# Varying a nanobody against a DUF2116 Zn-ribbon protein

A lone phenylalanine sits beside a histidine on one helix of the site considered here, among aliphatic residues, polar residues and lysines. The target is a DUF2116 family Zn-ribbon domain-containing protein from the Bacteroidota/Chlorobiota group, possibly just one domain of it. All structures and effects on binding below come from computation, not from measurement.

Target sequence: MKMKFCLSCNKELVGRSDKKFCDTECRSTYHNTNRPLYEISIQKINSALRKNRSLLAHFCPSGKGTVKKEVLVQLGYRVDLFTHIYPFKTGTYFFCYEYGYLPIKEKGIDKMLIIQKQDYMDKLTYSPWSIKIEK

Starting nanobody: QLQLVESGGGLVQAGGSLRLSCTASGSIALMGWFRQGPGKEREFVASILWSDGVTYYADSVKGRFTISRDNAKNTLYLQMNSLKSEDTAVYYCAALEAPITADSKFHWGKGTRVTVSS

Numbering runs sequentially along each chain and follows no antibody scheme. Each change is made to the running best, initially the starting nanobody, whose binding loops are called CDR1, CDR2 and CDR3.

## Round 1: D103K

Q: The starting nanobody cannot be placed reliably on the target, so its CDR3 residue Asp103 has no assignable contacts. What does reversing the charge with D103K do?

A: It gives a predicted loss, and Asp103 stays. The variant's placement is also uncertain, so contacts cannot explain the result.

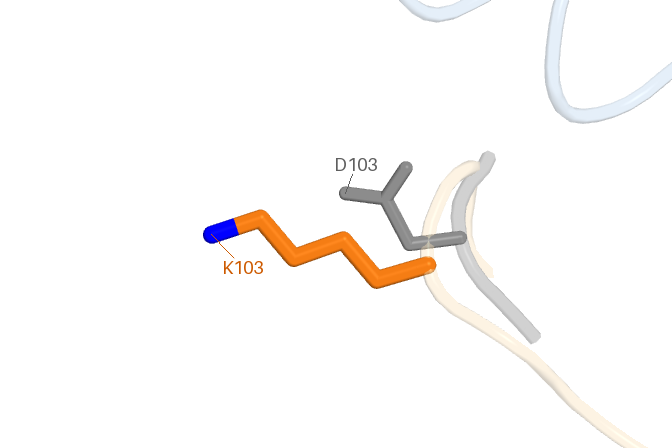
D103K with the old binder laid onto the new pose, the old side chain gray and the new orange; target residues, blue in other close-ups, are too distant to draw. Throughout, dashed lines are the polar contacts of just the one model drawn; only those that persist from model to model count as bonds in the text.

## Round 2: I100V

Q: Ile100, also in CDR3, has no dependable contacts either. How does I100V, which trims one carbon, fare?

A: A predicted loss follows, and isoleucine remains. With neither complex reliably modelled, the cause is unclear.

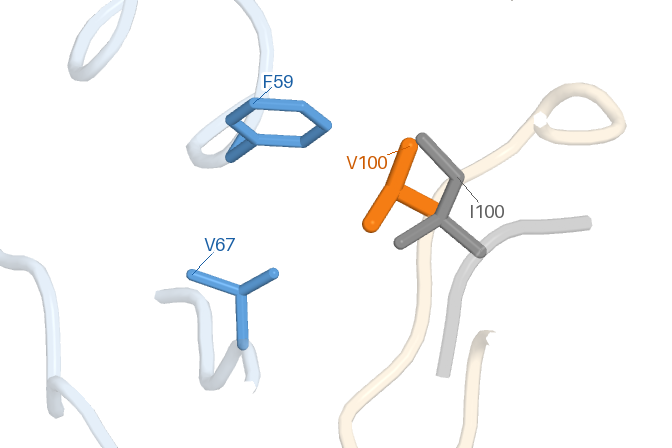
I100V, shown with the target's Phe59 and Val67.

## Round 3: A102Y

Q: The partners of CDR3's Ala102 are likewise unknown. What happens when A102Y introduces a bulky aromatic ring?

A: The outcome is a predicted loss, so the start remains the running best. There is still no trustworthy pose to suggest why.

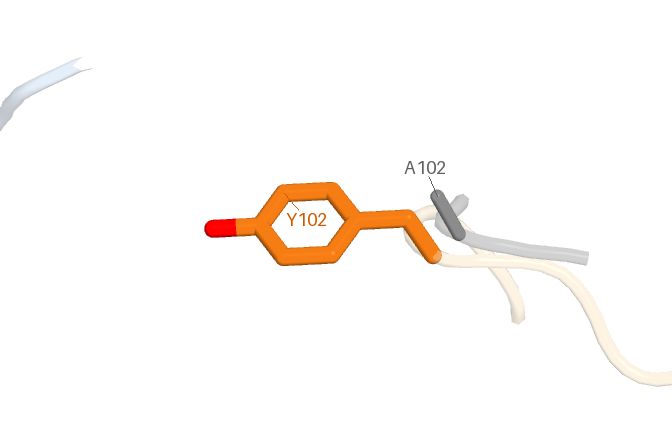
A102Y with the old binder laid onto the new pose and no target residue near enough to draw.

## Round 4: Y56N

Q: The binder's Tyr56 lies just past CDR2, with its contacts undetermined. What comes of Y56N, which trades the ring for a small amide?

A: This brings a large predicted gain and becomes the running best. The nanobody now has a credible pose, with Asn56 hydrogen-bonded to the backbone of the target's Leu75. A short polar side chain may fit against the target's main chain where tyrosine cannot.

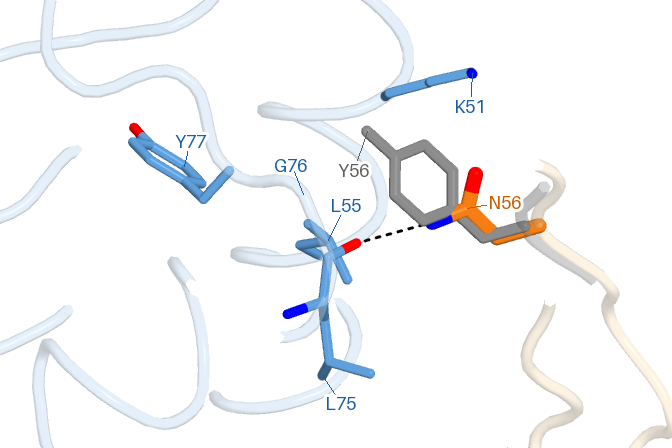
Y56N, shown with the target's Lys51, Leu55, Leu75, Gly76 and Tyr77.

## Round 5: N56Q

Q: Asn56 hydrogen-bonds to the target's backbone at Leu75. What is the effect of N56Q, which extends the amide by one carbon?

A: The longer side chain gives a predicted loss, and Asn56 stays. The nanobody sits differently, with Gln56 resting against the target's Val67 and hydrogen-bonding to the backbone of its Lys68. The earlier arrangement seems to depend on length as well as on the amide.

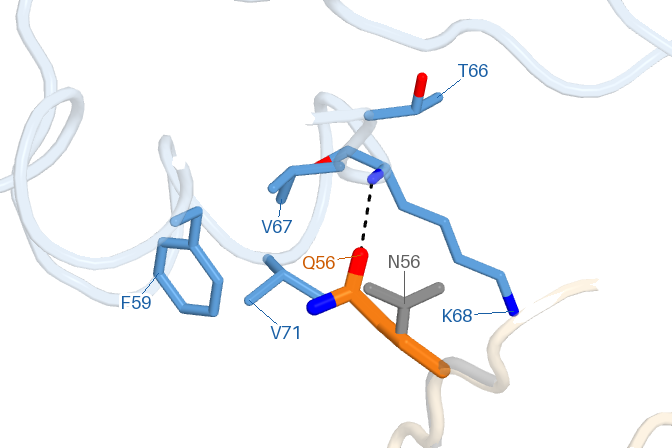
N56Q with the old binder laid onto the new pose, beside the target's Phe59, Thr66, Val67, Lys68 and Val71.

## Round 6: S104Q

Q: Ser104 in CDR3 only grazes the target's Lys68 and Val71. How does the larger polar side chain of S104Q fare?

A: It causes a large predicted loss and is dropped. Gln104 makes the same faint contacts, so these do not explain the result. One possibility is that the loop needs a small residue here to keep its shape.

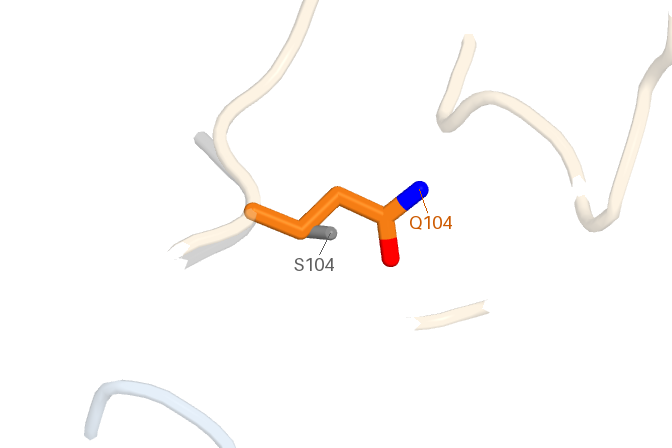
S104Q, with no target residue near enough to draw.

## Round 7: K105E

Q: Next along CDR3, Lys105 also brushes the target's Lys68 and Val71. What does the charge reversal K105E do?

A: A predicted gain makes this the running best, with Asn56 retained. Glu105 forms a salt bridge with the target's Lys68, probably turning repulsion between two lysines into attraction.

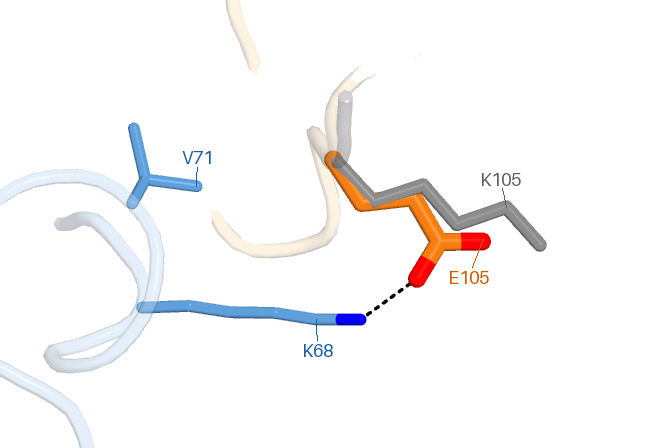
K105E, shown with the target's Lys68 and Val71.

## Round 8: D103K

Q: In the running best, Asp103 forms a salt bridge with the target's Lys111. How does D103K fare in this setting?

A: The predicted loss is large, and Asp103 stays. The variant can no longer be placed with confidence, likely because lysine removes the salt bridge and brings like charges together.

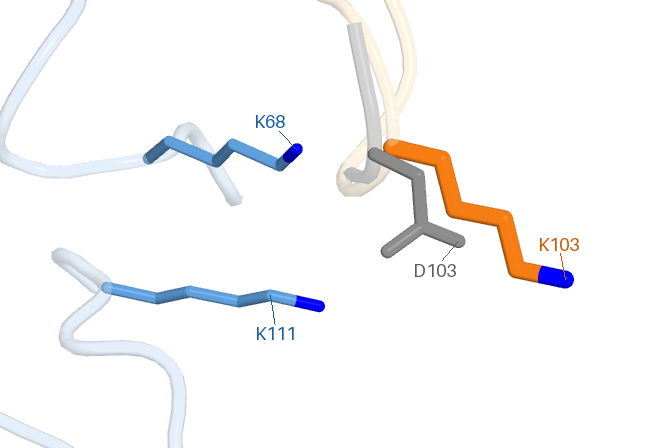
D103K, shown with the target's Lys68 and Lys111.

## Round 9: S104R

Q: Ser104 still makes only light contact with the target's Lys68 and Val71. What follows from S104R, which adds length and positive charge?

A: Arginine brings a predicted loss, so serine remains. Arg104 touches the same residues just as lightly, but the binder's Ala102 loses its backbone hydrogen bond to the target's Lys111. Since neutral glutamine also fares poorly here, bulk that disturbs the loop is a likelier shared cause than charge.

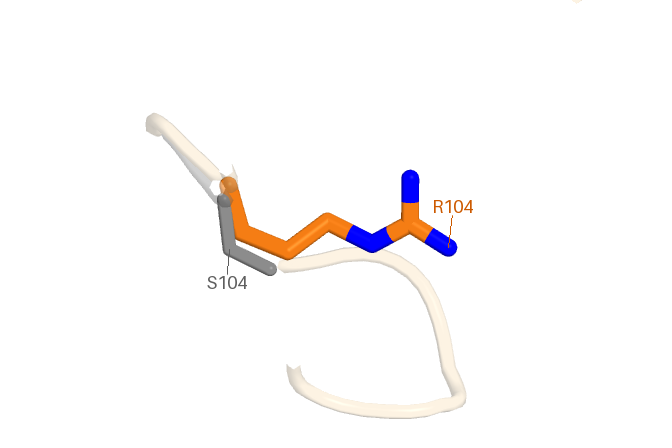
S104R, with no target residue within drawing distance.

## Round 10: L49F

Q: Leu49 in CDR2 rests against the target's His58. What happens when L49F makes it aromatic?

A: The result is a predicted gain, and Phe49 joins Asn56 and Glu105 in the running best. The ring contacts the target's Leu55, His58 and Phe59. His58 also gains a hydrogen bond with the binder's Asp52 and packing from its Val54. The broader side chain appears to cover this largely nonpolar helix face better and to settle CDR2 against it.

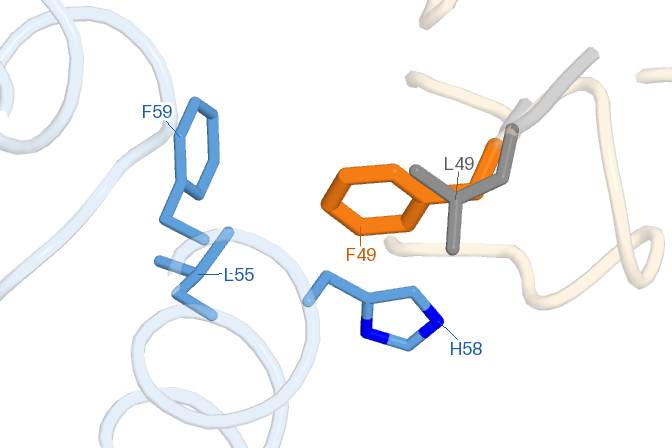
L49F, shown with the target's Leu55, His58 and Phe59.

## Round 11: L30V

Q: Leu30 in CDR1 lies against the target's Leu75. What does shortening it with L30V do?

A: Predicted binding is essentially unchanged, and the running best keeps leucine. Val30 still reaches the target's Leu75, which suggests that either aliphatic side chain suffices.

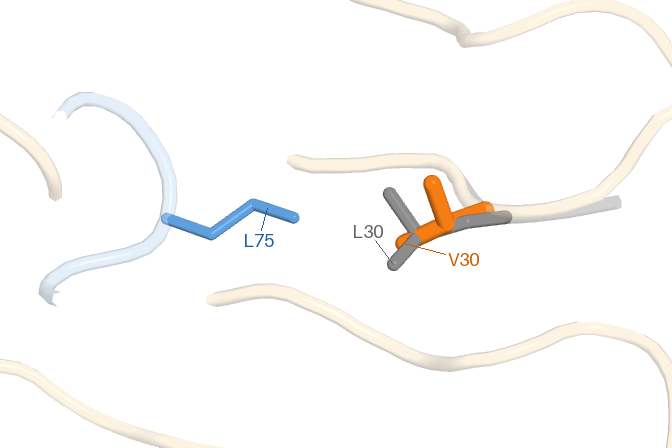
L30V, shown with the target's Leu75.

## Round 12: F106R

Q: Phe106, near the end of CDR3, nestles against the target's Val71, Gln74 and Leu75. What is the effect of F106R, which puts a charged chain there?

A: A large predicted loss leaves Phe106 in place. The variant has no reliable pose, plausibly because arginine gives up the ring's packing and brings charge to a mostly hydrophobic patch.

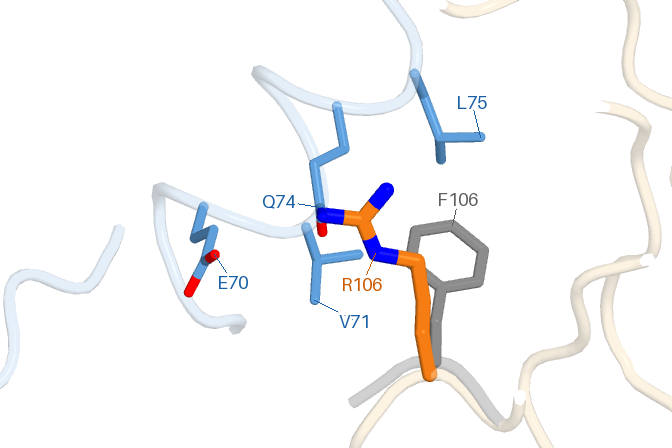
F106R with the variant laid onto the earlier design's pose, beside the target's Glu70, Val71, Gln74 and Leu75.

## Round 13: L96Y

Q: Leu96, early in CDR3, packs against the target's Phe59 and Val71. How does the aromatic replacement L96Y fare?

A: It yields a predicted loss and is set aside. Tyr96 contacts the same two residues, so the reason is uncertain. Its rigid ring or polar hydroxyl may suit this nonpolar spot less well than leucine does.

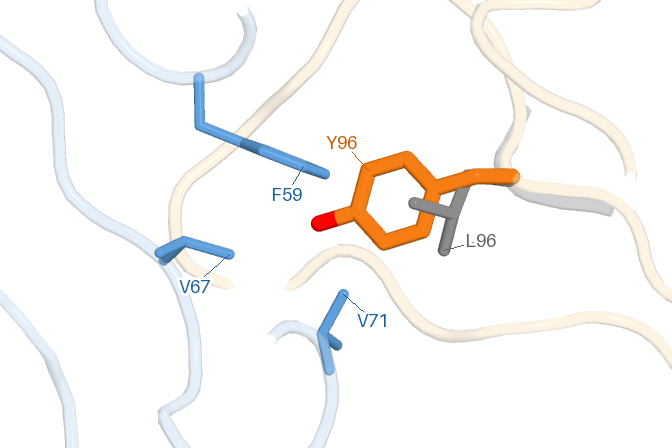
L96Y, shown with the target's Phe59, Val67 and Val71.

## Round 14: F106K

Q: Phe106 still covers the target's Val71, Gln74 and Leu75. What happens with F106K, whose side chain is slimmer than arginine's?

A: Lysine also produces a large predicted loss, and phenylalanine stays. The placement again becomes uncertain. Both results suggest that this patch disfavors a flexible, positive chain, though neither tests whether the residue must be aromatic.

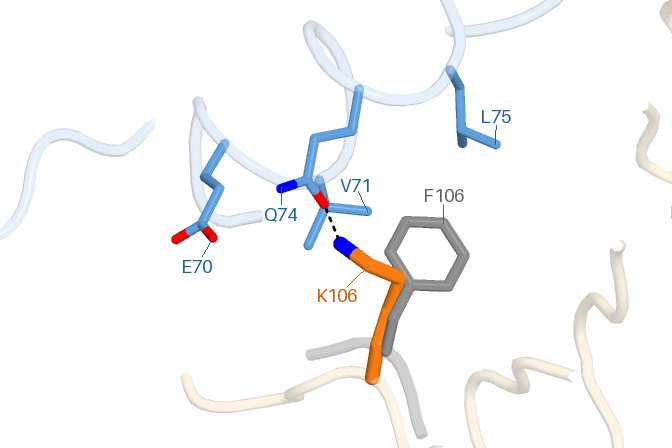
F106K, shown with the target's Glu70, Val71, Gln74 and Leu75.

## Round 15: A102T

Q: Ala102 touches the target's Thr66 and makes a backbone hydrogen bond to its Lys111. What does A102T, which adds a methyl and a hydroxyl, do?

A: Predicted binding holds about level, so alanine remains. Thr102 keeps both contacts and adds another hydrogen bond to the target's Lys111. That bond may do little more than replace one with water.

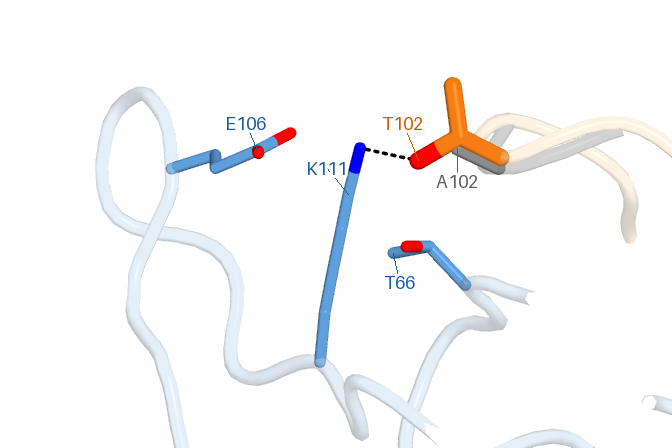
A102T, shown with the target's Thr66, Glu106 and Lys111.

## The resulting design

The best design of the series carries L49F, Y56N and K105E. It shows a large predicted gain over the start, and its interface is modelled with confidence.

Final sequence: QLQLVESGGGLVQAGGSLRLSCTASGSIALMGWFRQGPGKEREFVASIFWSDGVTNYADSVKGRFTISRDNAKNTLYLQMNSLKSEDTAVYYCAALEAPITADSEFHWGKGTRVTVSS

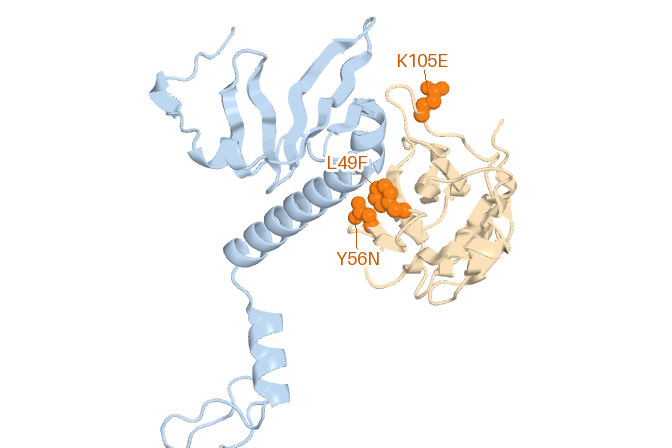
The whole final complex, with the target pale blue, the binder pale orange and the side chains changed by L49F, Y56N and K105E as orange spheres.

## What this target wants from a binder

The predictions favor hydrophobic cover on two helical patches. The target's Leu55, His58 and Phe59 take an aromatic ring at binder position 49, supported by the binder's Asp52, Val54 and Ile100. The target's Val71, Gln74 and Leu75 take the binder's Phe106, flanked by its Leu30, Phe34 and Phe44. The binder's Leu96 spans the two patches.

The models also favor acidic partners for the target's lysines. The binder's Asp103 pairs with Lys111, Glu105 with Lys68 and Asp59 with Lys51, although no round tests that last pair. At binder position 56, asparagine is preferred to tyrosine or glutamine. Its hydrogen bond is not among the final design's contacts, so its small size may be part of the benefit.

Valine at binder position 30 and threonine at 102 appear tolerable. The predictions argue against lysine at 103 or 105, positive charge at 106, long side chains at 104 and tyrosine at 96. I100V and A102Y are disfavored too, but are tested only in a nanobody whose placement is uncertain.